# Shaping a minibinder for an Alistipes cupin

An arginine, with its positive charge and several hydrogen-bond donors, stands out among the proline-rich loops that form this site on a cupin domain protein from Alistipes. Facing it is a helical minibinder of 79 residues. All structures and outcomes here come from computation, and none from experiment.

Target: MSRNPLRELRGDPGGESGGVVSADSREARTGSTTIVDTSESWDGTALPSYPAGTPRITILRITIAPGERLAMHRHPVINAGVVLQGELTVVAENGLSKTFSAGSGIVELVNTFHYGENQGTVPVDLVMFYAGGADLPLSVKR

Starting binder: QILTEREQHDRLMDELENSGLSISEKINYLVDRQYDAYQRLAKQDPDSEEGKRDEVLYEALVAAYKYLAPLQEIEDLNQ

The predicted pose of the binder on its target:
């Protein structure tokens, strides 16, 4: 019978055999891992400067149903995020594309038209952070 | 020669009103101009002639955007 490997990765010891469990066998620990650390968007282009003036932070939780494609748009501000579920395919206007799996970080294109698409059979679920300015939109449609 | 923010805004709005562009196209133009201006401002000495000129331009572009953005929202609802 197959096991859910994601349960093992979450540090949940449930279901493994009787090799359990002292306080020392608990898997959860304080710590950090790097998901993304870059000065480039996913296409290798250098990121622009942050906007001048008062910053404005926006965090969106985004869900894309299987088979859906979002409208072509661009972001005039730096934005980055993490895919929580599914696989997100991002396609730039010049045809370049990249697919991001659950657990992956995305540093999105800035001021370049692109769209996101779910080519899979599982909903895409992600969190996106926008490092904006008070008077700039998060996105502009074509 | 440095135009005031008001003079820049008025010139810009006249250009846009005479352009034949849709509200969506005007917003795209403004956001693109805002993006270019703030990128230059990030690299300029703010006390330079170019820096002062770009700051005034940026403020005018923001004002024009603030005027037009609500109209796009209304337009979207009427589709």
């Amino acid at each position: 019978m197959s096991r859910n490997p994601l349960r093992e990765l979450r540090g949940d010891p449930g279901g493994e055999s009787g090799g359990v469990v002292s306080a020392d066998s608990r898997e959860a620990r304080t710590g950090s891992t790097t998901i993304v650390d870059t000065s480039e968007s996913w296409d290798g282009t250098a990121l622009p400067s942050y906007p001048a003036g008062t910053p404005r932070i926006t965090i969106l939780r985004i869900t894309i149903a299987p088979g859906e494609r979002l409208a072509m748009h661009r972001h005039p501000v730096i934005n980055a995020g993490v895919v929580l579920q599914g696989e997100l395919t991002v396609v730039a206007e010049n045809g370049l594309s990249k697919t991001f799996s659950a657990g992956s970080g995305i540093v999105e294109l800035v001021n370049t038209f692109h769209y996101g698409e779910n080519q899979g059979t599982v909903p895409v679920d992600l969190v996106m952070f926008y490092a904006g300015g008070a008077d700039l939109p998060l996105s502009v449609k074509r | 020669q440095i135009l005031t923010e008001r003079e820049q805004h008025d010139r810009l709005m006249d250009e846009l009103e005479n352009s034949g562009l849709s509200i969506s196209e005007k917003i795209n133009y403004l956001v693109d101009r805002q993006y270019d201006a703030y990128q230059r401002l990030a690299k300029q000495d703010p006390d330079s002639e170019e820096g002062k000129r770009d700051e005034v331009l940026y403020e005018a572009l923001v004002a024009a955007y603030k005027y037009l953005a609500p109209l796009q929202e209304i337009e979207d609802l009427n589709q």

Each mutant carries substitutions in the binder and is compared with the reference, the best design up to that point.

## 1. N28Q and Y35W

In the binder's second helix, Asn28 hydrogen-bonds to the target's Arg74 and Lys141 backbone and touches Val140. Nearby, Tyr35 rests against target Pro48, Pro76, Val110 and Asn111. What happens when both grow?

Result: The pair is predicted to diminish binding. The mutant cannot be placed reliably; either larger side chain might disturb a close fit.

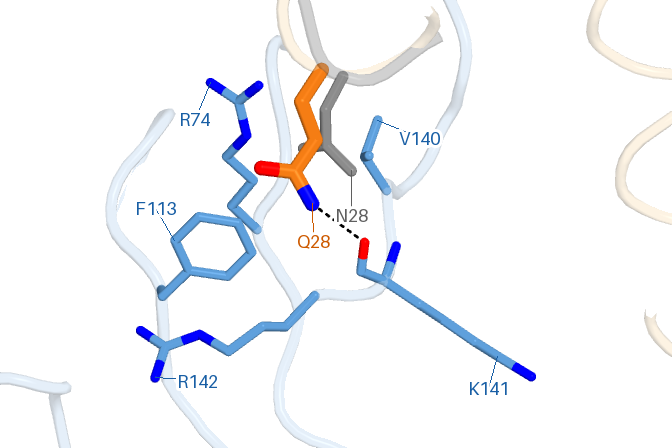
N28Q beside target Arg74, Val140 and Lys141, with the old side chain gray, the new one orange and target residues blue. Each close-up shows one of several predicted models, with close polar atoms joined by dashes; some don't hold up in repeat predictions, and the text doesn't count them.

## 2. Y35F and Y65A

Tyr35 loses its hydroxyl, while Tyr65, which lies against target Pro137 from the third helix, loses its ring. How does the trimmed binder fare?

Result: The changes are expected to hurt, and the binding geometry becomes uncertain. Aromatic rings stack well on proline, so losing Tyr65 may matter, but neither substitution is isolated.

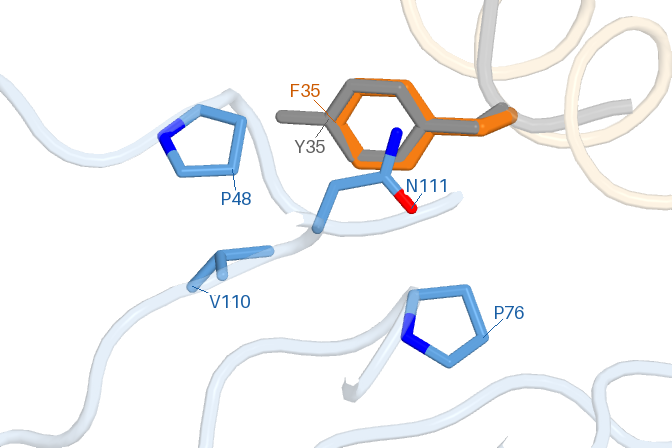
Y35F with target Pro48, Pro76, Val110 and Asn111.

## 3. V31G and Q34I

Val31 nestles among the target's Pro76, Pro137 and Val140. Gln34 touches target Leu136 and hydrogen-bonds to the Asp135 backbone. What do glycine and isoleucine do here?

Result: They are predicted to be damaging, and no dependable arrangement emerges. Glycine gives up nonpolar contact and may loosen the helix, while isoleucine's side chain cannot hydrogen-bond.

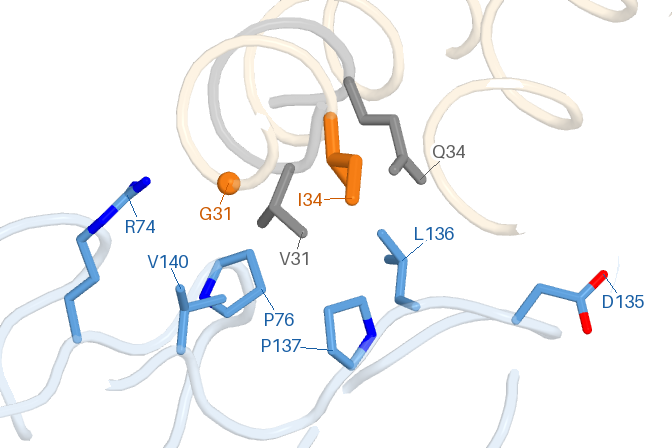
V31G and Q34I near target Pro76, Asp135, Leu136, Pro137 and Val140.

## 4. Q34R and V62I

Gln34 and the third helix's Val62 both meet the target's Asp135. How does this acidic spot receive an arginine and an isoleucine?

Result: The mutant is predicted to diminish binding, with its placement unresolved. Crowding may outweigh any charge attraction, though either substitution could be responsible.

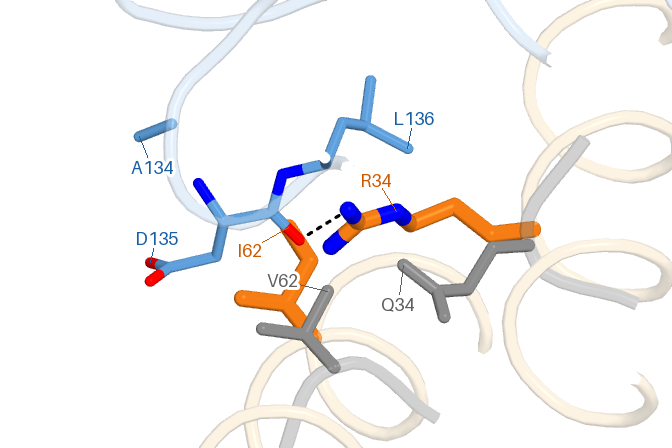
Q34R and V62I around target Ala134, Asp135 and Leu136.

## 5. V31Y

What if Val31, between the target's Pro76, Pro137 and Val140, becomes an aromatic residue?

Result: Tyrosine is expected to hurt. No trustworthy complex is modelled, suggesting that this hollow suits a compact side chain better than a ring.

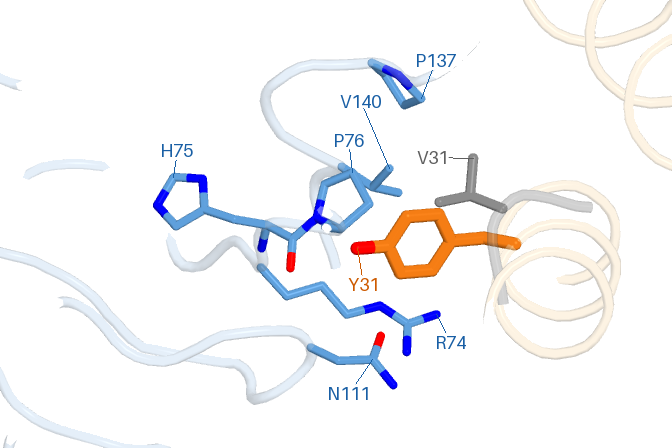
V31Y among target Arg74, Pro76, Pro137 and Val140.

## 6. V62A

Val62 leans against the target's Asp135. What follows from shortening it to a methyl group?

Result: Alanine is predicted to boost binding, and this mutant becomes the reference. Ala62 still touches Asp135. It may ease crowding beside the carboxylate, and alanine generally favors helices more than valine does.

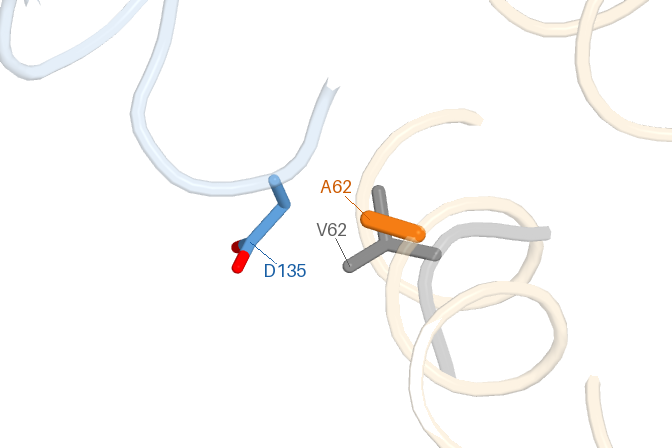
V62A next to target Asp135.

## 7. V31D and Y65M

Val31 and Tyr65 share contact with the target's Pro137. What is the effect of making one acidic and the other flexible?

Result: Together they are predicted to be severely damaging, leaving no credible docking. Burying a charge among prolines and valine is probably costly, and losing the ring may add to that.

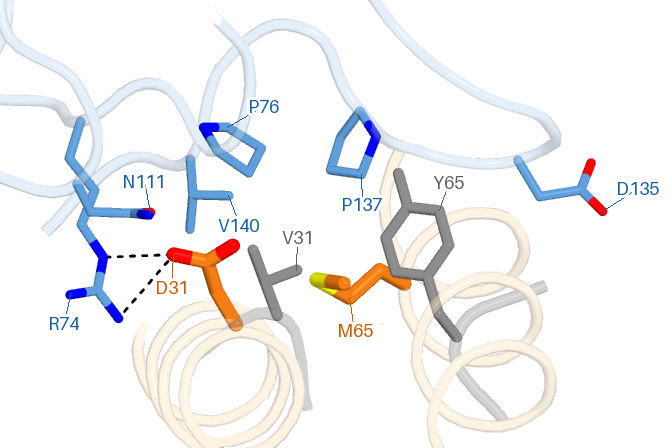
V31D and Y65M near target Arg74, Pro76, Pro137 and Val140.

## 8. A42Q

Ala42, late in the second helix, only grazes the target's Ser49. How does a longer, polar side chain perform?

Result: Glutamine is predicted to diminish binding sharply, and the mutant finds no clear position. Alanine's faint contact hardly explains this, though there may be little room beside the loop.

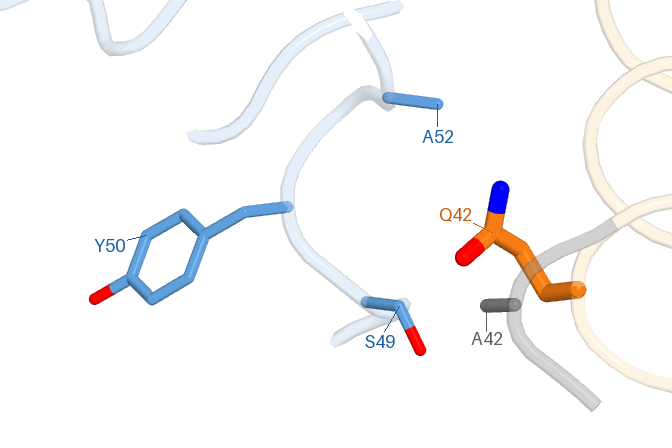
A42Q facing target Ser49, Tyr50 and Ala52.

## 9. Q39V

Gln39 touches the target's Pro48 and hydrogen-bonds to its Ser49 backbone. What changes with a short, nonpolar replacement?

Result: Valine is expected to hurt. It makes no lasting target contact, probably lacking both reach and polarity. The binder's Tyr38 picks up a bond to the Ser49 backbone, but loses its contact with target Tyr50 and its bond to the Pro76 backbone.

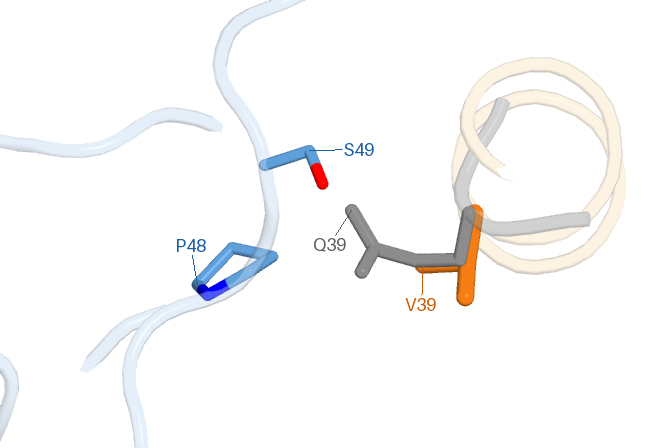
Q39V beside target Pro48 and Ser49.

## 10. N28K and D76L

Asn28 bonds to the target's Arg74 and Lys141 backbone, while the binder's Asp76, in the third helix, forms a salt bridge with Lys141. How do lysine and leucine compare?

Result: The pair is predicted to be strongly damaging, with no reliable binding mode. Adding positive charge and removing negative charge plausibly both work against this basic patch.

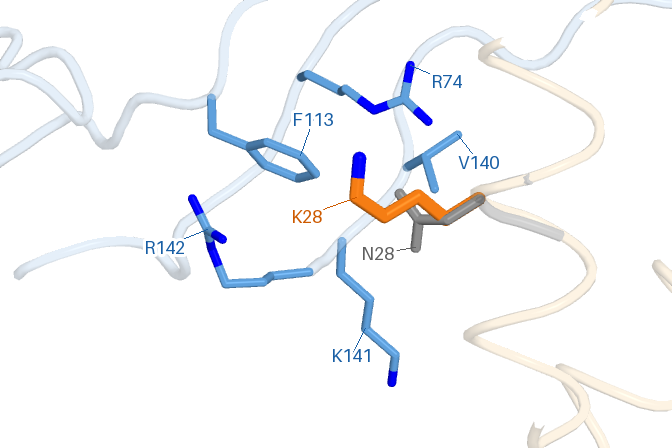
N28K, laid onto the earlier design's pose, near target Arg74, Lys141 and Arg142.

## 11. D32Y and Y58L

Asp32 forms a salt bridge with the target's Arg74. Tyr58, in the third helix, brushes target Pro51, Ala52 and Leu136. What comes of gaining one ring and losing another?

Result: The exchange is predicted to diminish binding. Tyr32 lies against Arg74 and Asn111, Leu58 has no persistent contact, and the binder's Tyr38 loses its bond to the target's Pro76 backbone. Surface contact may be poor compensation for a charge pair, although the substitutions are not separated.

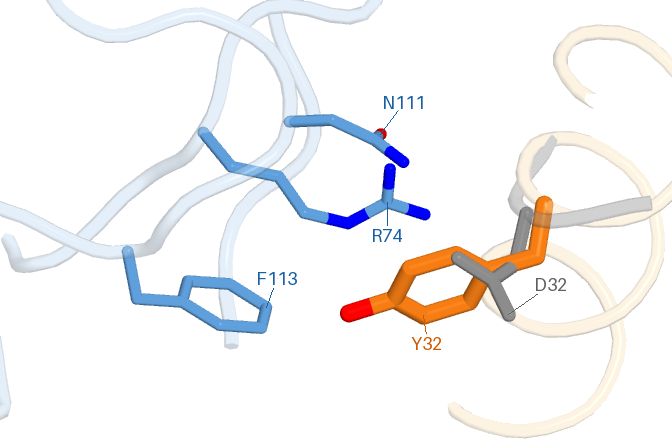
D32Y with target Arg74, Asn111 and Phe113.

## 12. Y35F and Y38N

Tyr35 spans the target's Pro48, Pro76, Val110 and Asn111. A turn along, Tyr38 touches target Tyr50, Pro51 and Leu136 and bonds to the Pro76 backbone. What happens when both shrink?

Result: The combination is predicted to be advantageous and becomes the reference. Phe35 keeps only Pro48 and Asn111, while Asn38 touches Pro51 and hydrogen-bonds to the Tyr50 and Ala52 backbone. The binder's Lys66 loses its salt bridge to target Asp135. A small amide may suit the exposed loop backbone, but credit cannot be assigned to it alone.

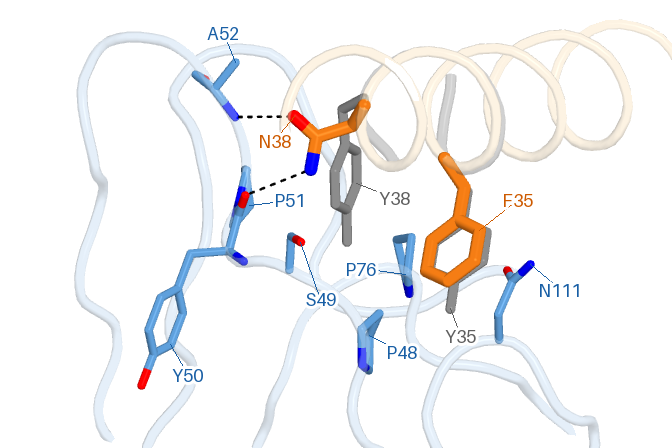
Y38N and Y35F along target Pro48, Tyr50, Pro51, Ala52 and Asn111.

## 13. N28E and Q39M

Asn28 bonds to the target's Arg74 and Lys141 backbone, and Gln39 to its Ser49 backbone. How do an acid and a thioether serve in place of these amides?

Result: They are expected to hurt badly. Glu28 forms a salt bridge with Arg74 and touches Val140, and Met39 touches Pro48, but the bonds to the target's backbone disappear. Charge attraction apparently cannot make up for the lost amide bonds.

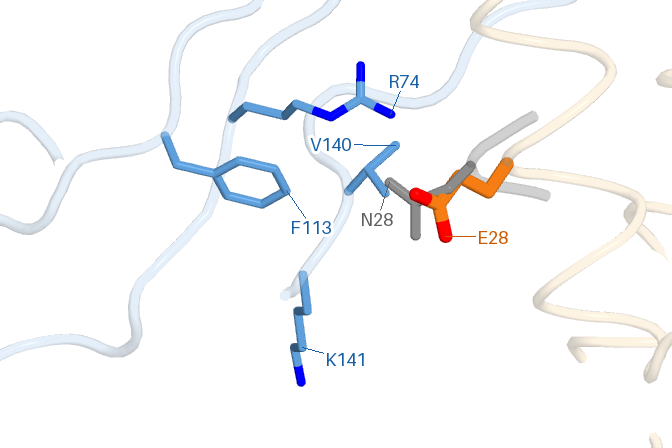
N28E near target Arg74, Val140 and Lys141.

## 14. F35Y and E59K

Phe35 touches the target's Pro48 and Asn111, while Glu59, in the third helix, has no regular partner on the target. What do a restored hydroxyl and a reversed charge bring?

Result: This mutant is predicted to boost binding and takes over as the reference. Tyr35 regains target Pro76 and Val110, although Asn38 loses its bond to the Tyr50 backbone. Lys59 stays unengaged. Tyrosine's broader contact may explain the gain, but a longer-range charge effect remains possible.

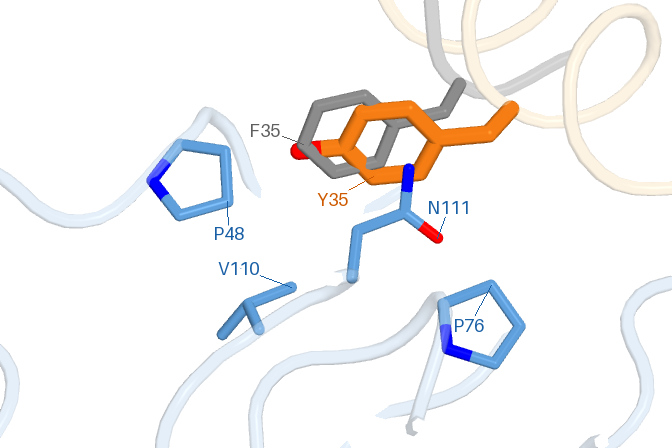
F35Y against target Pro48, Pro76, Val110 and Asn111.

## 15. D45K and L61A

Neither Asp45, in a binder loop, nor Leu61, in the third helix, keeps contact with the target. What does changing them do?

Result: The substitutions are predicted to be tolerated, with essentially no change, so neither is kept. Both new residues stay clear of the target, though the binder's Tyr58 gains a bond to the target's Asp135 backbone.

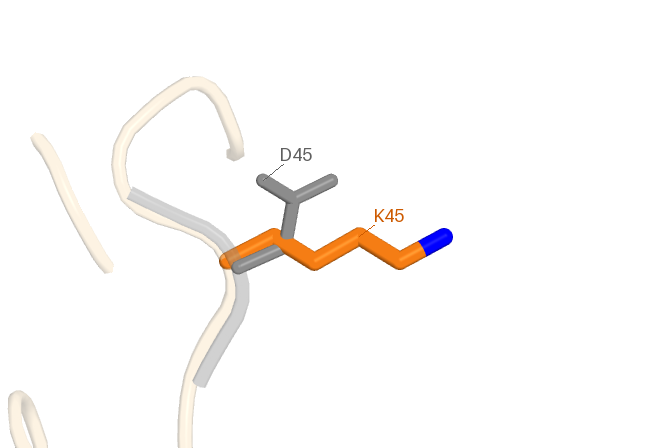
D45K, with no target residue close enough to be drawn.

## 16. I27V and L61A

Ile27, in the second helix, skims the target's Val140, and Leu61 lies off the interface. What if both become smaller?

Result: The pair is expected to help and becomes the reference. Neither new residue holds a target contact. The binder's Gln72 and Tyr58 gain bonds to the backbone of target Arg142 and Asp135, respectively, while Val31 trades Pro137 for Arg74 and Tyr35 loses Val110. The helices may settle differently. The previous mutant points toward I27V, but that substitution is never tested alone.

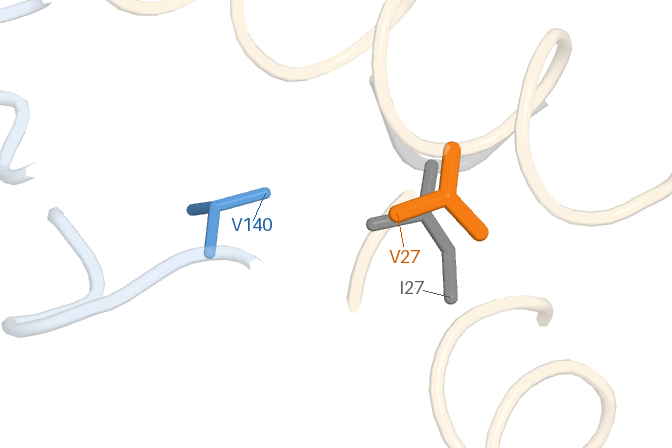
I27V beside target Val140.

## What this target wants

The best design carries I27V, Y38N, E59K, L61A and V62A, with Tyr35 restored. It has a confidently modelled interface and is predicted to bind far better than the starting binder.

Final binder: QILTEREQHDRLMDELENSGLSISEKVNYLVDRQYDANQRLAKQDPDSEEGKRDEVLYKAAAAAYKYLAPLQEIEDLNQ

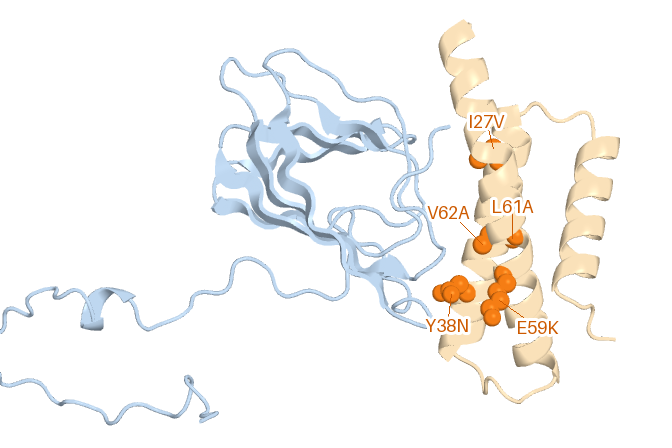
The final complex, with the target pale blue, the binder pale orange and side chains that differ from the start as orange spheres.

The predictions favor binder amides that reach the target's loop backbone: Asn28 to Lys141, Gln34 to Asp135, Asn38 to Ala52 and Gln39 to Ser49. Asn28 also bonds to the target's Arg74. The favored design matches charges too, pairing its Asp32 with Arg74, its Glu73 and Asp76 with Lys141, and its Lys66 with Asp135.

For nonpolar contact, the predictions favor compact valine at binder position 31, with Tyr35 against target Pro76, Tyr65 against Pro137 and Tyr58 against Leu136. Alanine is preferred at binder positions 42 and 62.

The clearest things to avoid, each predicted to hurt on its own, are a bulky ring at 31, a long side chain such as glutamine at 42 and a short nonpolar one at 39. Charge at 28 or 31 also looks unfavorable, although that evidence comes only from paired substitutions.